# Interface edits in an antibody Fv modelled against an Arthrobacter acyl-CoA thioesterase

The target was an acyl-CoA thioesterase from Arthrobacter: MTSPTADLQLDSVADRLRHRYQFDESSKNLGIEFVEASEGRVVMSLAVQDTMLNGHRILHGGYLFTLGDTCFAFVCESVGHPSVSRQAEITYIAPGAANSTLIATGVERTRFGRNNIVDVTIHDETGTHLAEMRVFGVITSGK

Starting Fv, with heavy (HC) and light (LC) chains each numbered sequentially: VH: QVQLVQSGAEVKKPGASVKVSCKASGYTNPIYAIHWVRQAPGQGLEWMGYINMQGFGLKYNEKFRGKATMTSDTSASTAYMELSSLRSDDTAVYYCARFFSDNEAFDYWGQGTTVTVSS VL: DIVMTQSPSTLSASVGDRVTITCKASQDILGFLAWYQQKPGKAPKLLISDADSLESGVPSRFSGSGSGTEFTLTISSLQPDDFATYFCQQVIDALRTFGQGTKLEIK

All structures and binding outcomes described here were predicted computationally rather than measured.

## 1. HC N29D + N52S + E104Y

The first mutant combined HC N29D + N52S + E104Y. HC N29 and N52 had hydrogen-bonded to the backbone of target G127 and E125, respectively, while HC E104 had no steady partner. Predicted binding was essentially unchanged, and the starting Fv remained the working design.

The asparagine bonds disappeared and HC I31 left target H123 and G127. In exchange, HC Y104 bonded to the backbone of target P95, and HC Y32 settled against target T126 and G127. These gains and losses may have cancelled.

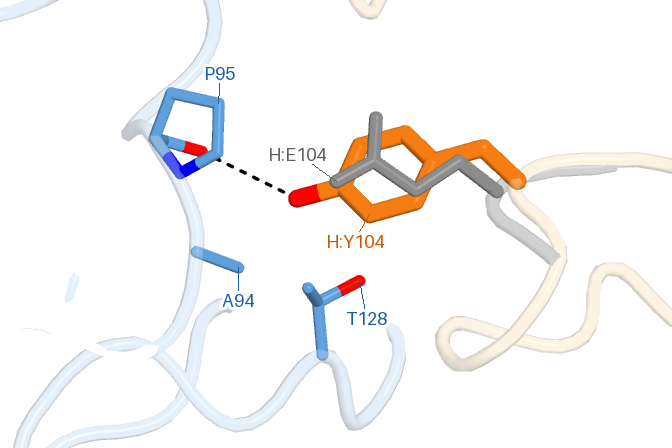
HC E104Y is shown with the old side chain in gray, the new one in orange, and target A94, P95 and T128 in blue. In every panel, a dashed line is a polar contact in that particular model; the description keeps to bonds found in a majority of the models.

## 2. LC A94S

LC A94S added a hydroxyl to a CDR-L3 alanine that shared a backbone hydrogen bond with target A98 and lay against target N99 and S100. The modelled interface deteriorated, and the edit was dropped.

Serine kept the original bond and added others to the backbone of target A98 and N99, but no longer packed against N99. The added bonds perhaps failed to repay the cost of burying a polar group.

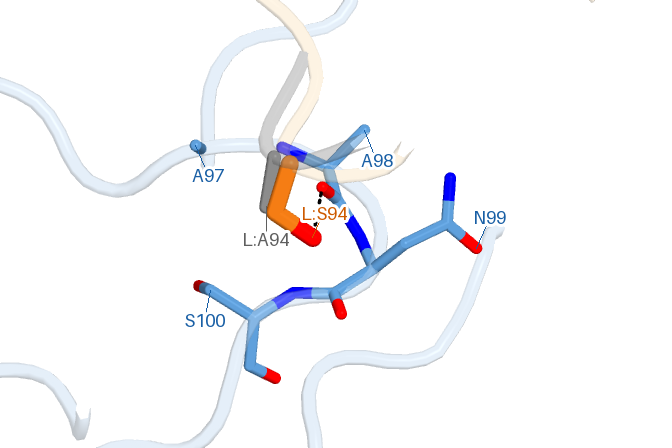
LC A94S is shown beside target A97, A98, N99 and S100.

## 3. HC S101H + LC D93F + LC A94H

HC S101H + LC D93F + LC A94H put rings into both CDR3 loops. HC S101 had touched target T128, while LC D93 and A94 had held the target's A98–S100 loop. Predicted binding was sharply reduced, so none was retained.

The complex could not be modelled reliably. Crowding was a plausible cause, although this mutant did not separate the edits.

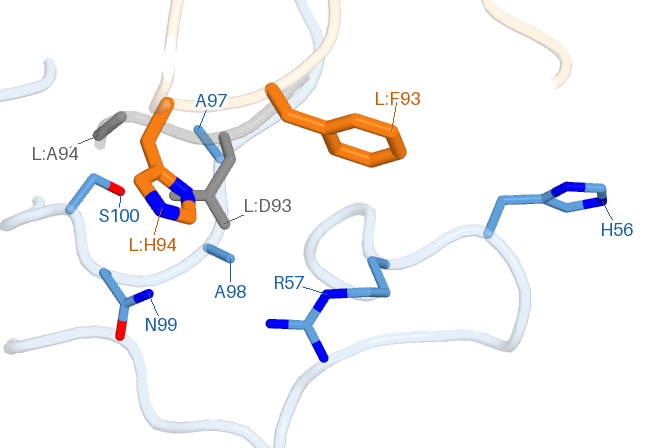
LC D93F + A94H are shown with target H56, R57 and A97–S100.

## 4. HC K59T

HC K59T shortened a CDR-H2 lysine that hydrogen-bonded to the backbone of target N99. A large reduction in predicted binding followed, and lysine stayed.

The mutant's position on the target was uncertain. Threonine probably lacked the reach, and perhaps the positive charge, needed here.

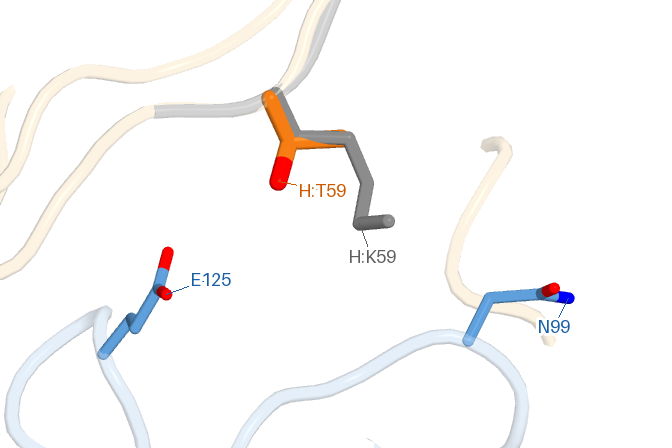
HC K59T is overlaid on the working design's pose near target N99 and E125.

## 5. HC N52R

In HC N52R, arginine replaced the CDR-H2 asparagine bonded to the backbone of target E125. The modelled interface deteriorated severely, and the edit was rejected.

No dependable binding arrangement emerged. Although its charge complements glutamate, arginine may have been too long for a site where a compact amide met the main chain.

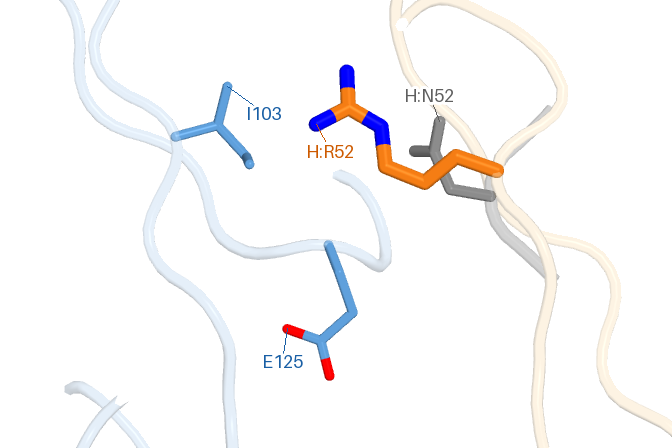
HC N52R is shown with target I103 and E125.

## 6. HC Y50N

HC Y50N replaced a CDR-H2 tyrosine that packed against target E125 and hydrogen-bonded to it. Predicted binding was improved, and this mutant became the working design.

Asparagine bonded to the backbone of target E125 and touched both E125 and T126, while HC H35 gained packing and a backbone bond at target T126. The smaller residue may have let this loop settle differently, outweighing the loss of the bonds from HC N29 and N52.

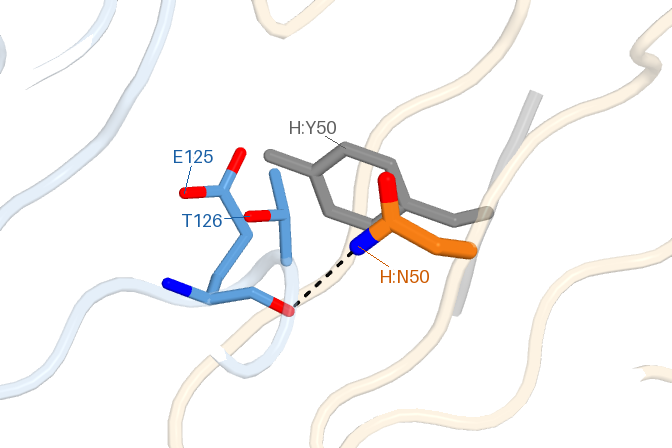
HC Y50N is shown beside target E125 and T126.

## 7. LC Q27Y + F32D + D93Y

LC Q27Y + F32D + D93Y altered CDR-L1 and CDR-L3. LC Q27 had grazed target R57, LC F32 had rested on target P95, and LC D93 had touched target A98 and bonded to N99. With predicted binding greatly reduced, the mutant was set aside.

Its contacts could not be assigned with confidence. Replacing the ring on the proline with a carboxylate could have been costly, as could losing the bond to target N99, but neither effect was isolated.

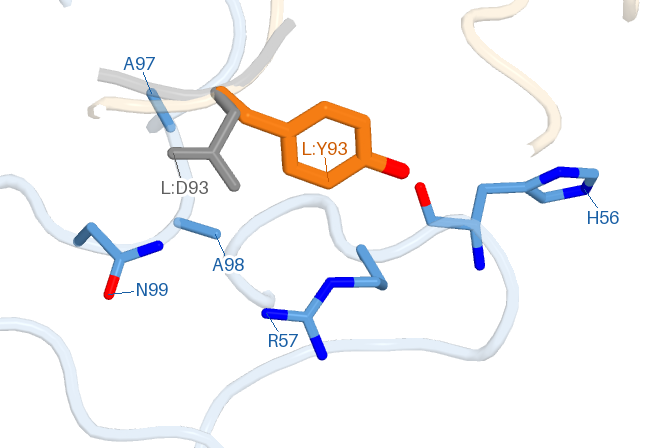
LC D93Y is overlaid on the working design's pose among target H56, R57 and A97–N99.

## 8. HC F56I

HC F56I exchanged one hydrophobic residue for another in CDR-H2, where phenylalanine lay across target E36, V43 and I103. Predicted binding stayed about level, and phenylalanine was kept.

Isoleucine reached only target I103. This suggested that nonpolar contact there was sufficient and that the ring's wider coverage added little.

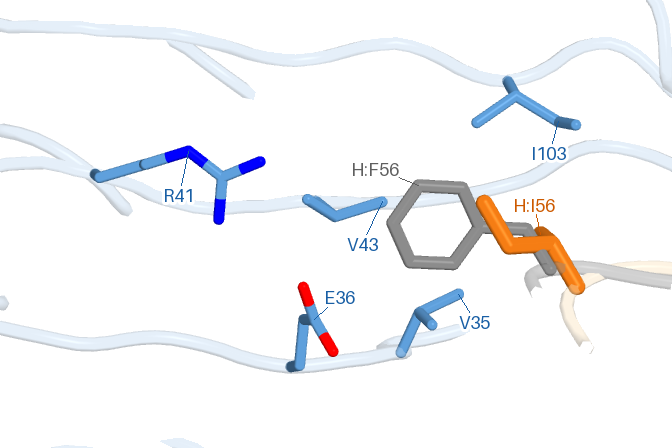
HC F56I is shown with target V35, E36, R41, V43 and I103.

## 9. LC D93F

LC D93F, now made alone, removed the aspartate that touched target A98 and hydrogen-bonded to target N99. The modelled interface deteriorated markedly, and the edit was discarded.

The Fv had no well-defined placement. This edit therefore sufficed for a loss like that of mutant 3, probably because phenylalanine is bulky and cannot accept the hydrogen bond.

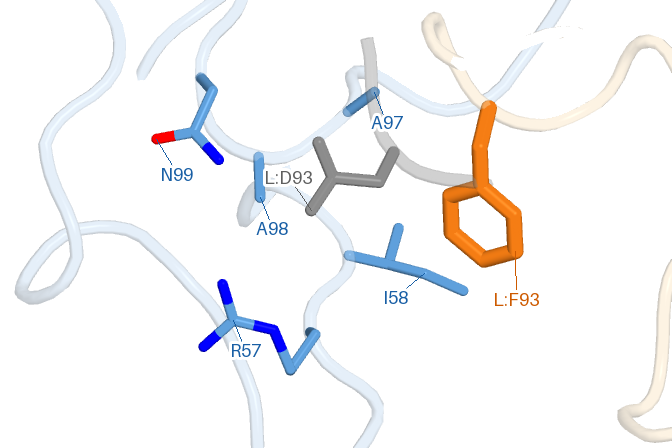
LC D93F is shown near target R57, I58 and A97–N99.

## 10. HC K59H

HC K59H replaced a lysine that by now packed against target E125 and formed a salt bridge with it, besides bonding to the backbone of target N99. Predicted binding was again strongly reduced, leaving the working design as it was.

The predicted geometry was too uncertain to interpret. Histidine is shorter than lysine and mostly neutral, so this result, like that for threonine, pointed to a need for length, charge or both.

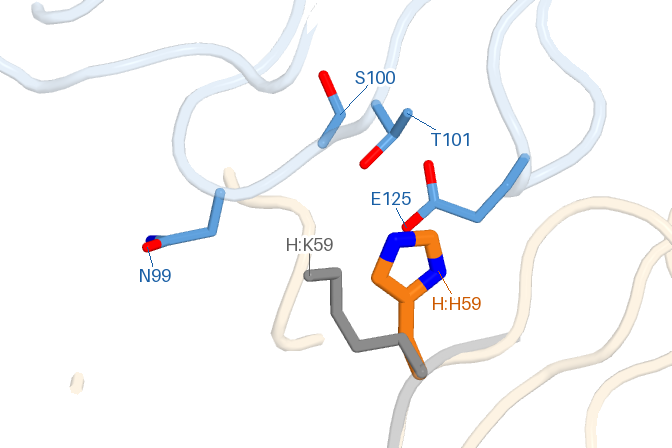
HC K59H is overlaid on the working design's pose beside target N99, S100, T101 and E125.

## 11. HC E104R

HC E104R reversed the charge of a CDR-H3 residue that only brushed target A94. The modelled interface improved, and the edit was carried forward.

Arginine made no persistent contact in this model, so contacts did not explain the gain. Longer-range attraction to a target with a net negative charge was one possibility.

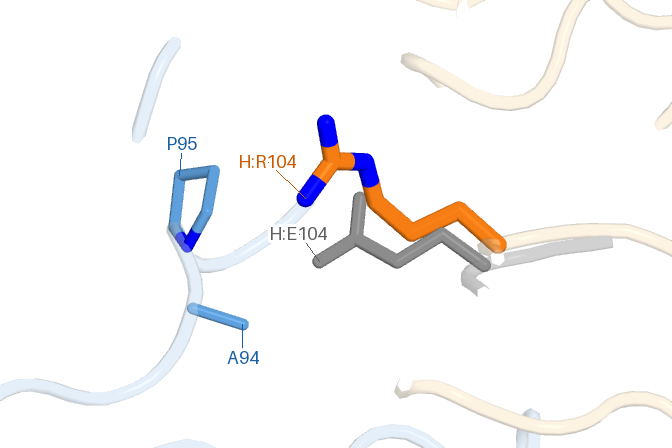
HC E104R is shown with target A94 and P95.

## 12. LC D93T

LC D93T placed a small, neutral polar residue where aspartate packed against target A98 and N99 and bonded to the latter. Predicted binding was heavily reduced, and aspartate was retained.

No trustworthy complex was obtained. Bulk alone thus seemed unlikely to explain this position's sensitivity, since both threonine and phenylalanine lack the carboxylate's charge and bonding geometry.

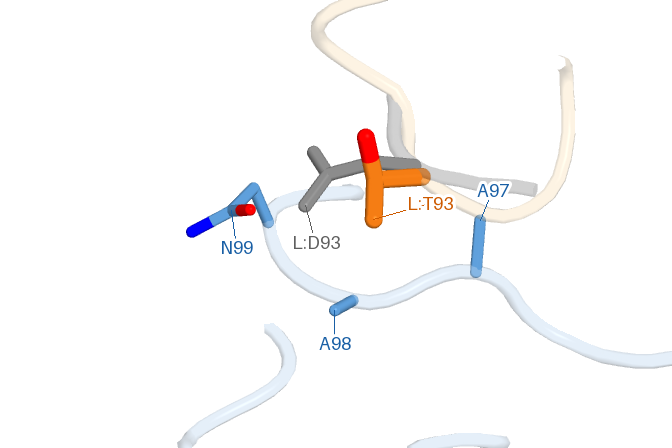
LC D93T is shown beside target A97, A98 and N99.

## 13. HC N50Y + L58T + F99S

HC N50Y + L58T + F99S restored the earlier tyrosine and made two hydrophobic residues smaller and polar. HC N50 had bonded to the backbone of target E125, HC L58 had grazed that residue, and HC F99 had skimmed target T126–T128. Predicted binding was improved, and all three edits entered the working design.

Tyrosine bonded to target E125 and packed against E125 and T126. HC T58 had no stable contact, and HC S99 lightly touched target T126. HC N52 regained its backbone bond and HC I31 met target I103 and E125, while HC H35 released T126. Because tyrosine had fared worse than asparagine before, its value may have depended on smaller neighbours, or the other edits may have outweighed its cost.

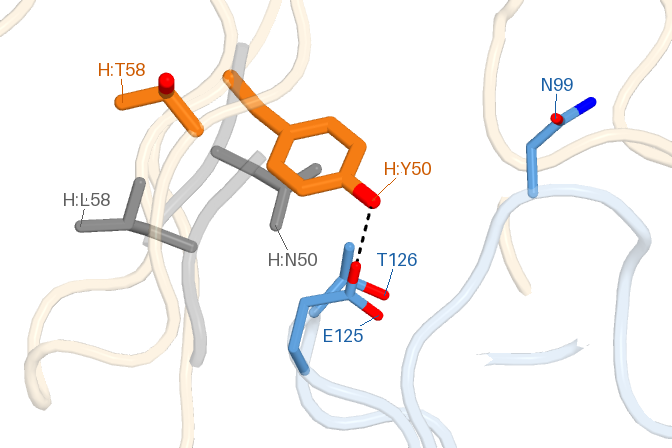
HC N50Y + L58T are shown with target N99, E125 and T126.

## 14. HC D107P

HC D107P introduced proline at the base of CDR-H3, where aspartate had no lasting contact with the target. The modelled interface improved, and the edit was kept.

Proline also stayed clear of the target, but HC S99 gained a hydrogen bond to the backbone of target T126. The benefit was probably indirect, arising from a more constrained loop or the removal of negative charge.

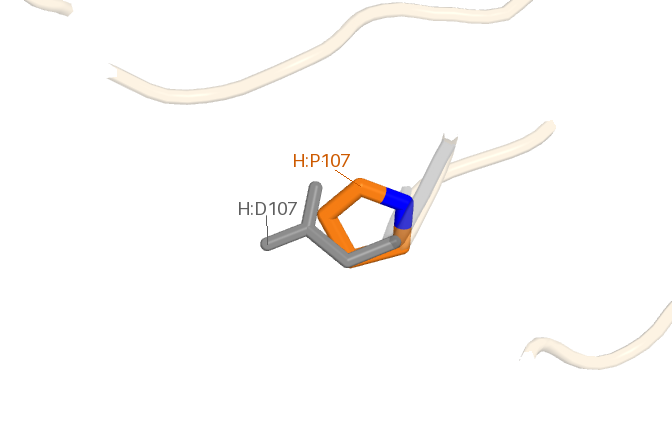
HC D107P is shown with no target residue close enough to be drawn.

## What the predictions favored

The best design carried HC L58T + F99S + E104R + D107P. Its interface was confidently modelled, and predicted binding was greatly improved over the start.

Final sequence: VH: QVQLVQSGAEVKKPGASVKVSCKASGYTNPIYAIHWVRQAPGQGLEWMGYINMQGFGTKYNEKFRGKATMTSDTSASTAYMELSSLRSDDTAVYYCARSFSDNRAFPYWGQGTTVTVSS VL: DIVMTQSPSTLSASVGDRVTITCKASQDILGFLAWYQQKPGKAPKLLISDADSLESGVPSRFSGSGSGTEFTLTISSLQPDDFATYFCQQVIDALRTFGQGTKLEIK

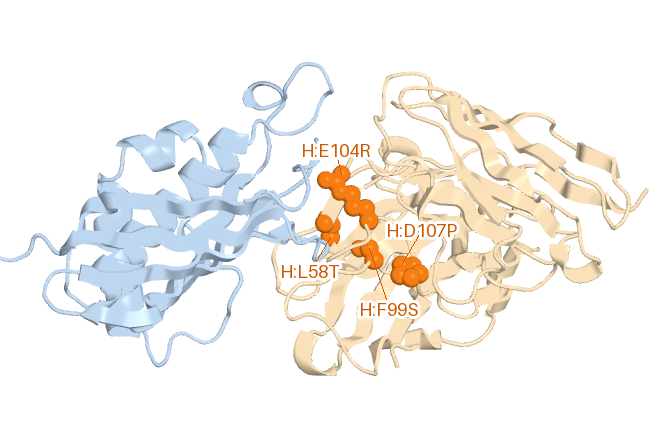
The final complex is shown with the target in pale blue, the binder in pale orange, and side chains that differ from the start as orange spheres.

At the target's A98–S100 loop, the predictions favored aspartate at LC 93 and alanine at LC 94. Around target E125, they favored a long, positive lysine at HC 59 and a compact polar residue at HC 52, while either asparagine or tyrosine could serve at HC 50. Hydrophobic packing flanked these polar contacts: HC I31 and F56 covered target I103, with isoleucine tolerated at HC 56, LC L30 and I92 met target I58, and LC F32 met target P95.

In CDR-H3, the models preferred arginine at HC 104 and proline at HC 107 to the original acidic residues. In the final complex, HC S99, S101 and R104 bonded to the target backbone at T126, H129 and P95, respectively. The edits to avoid, by these predictions, were replacing the LC D93 carboxylate, shortening HC K59, placing arginine at HC 52 and adding a hydroxyl at LC 94.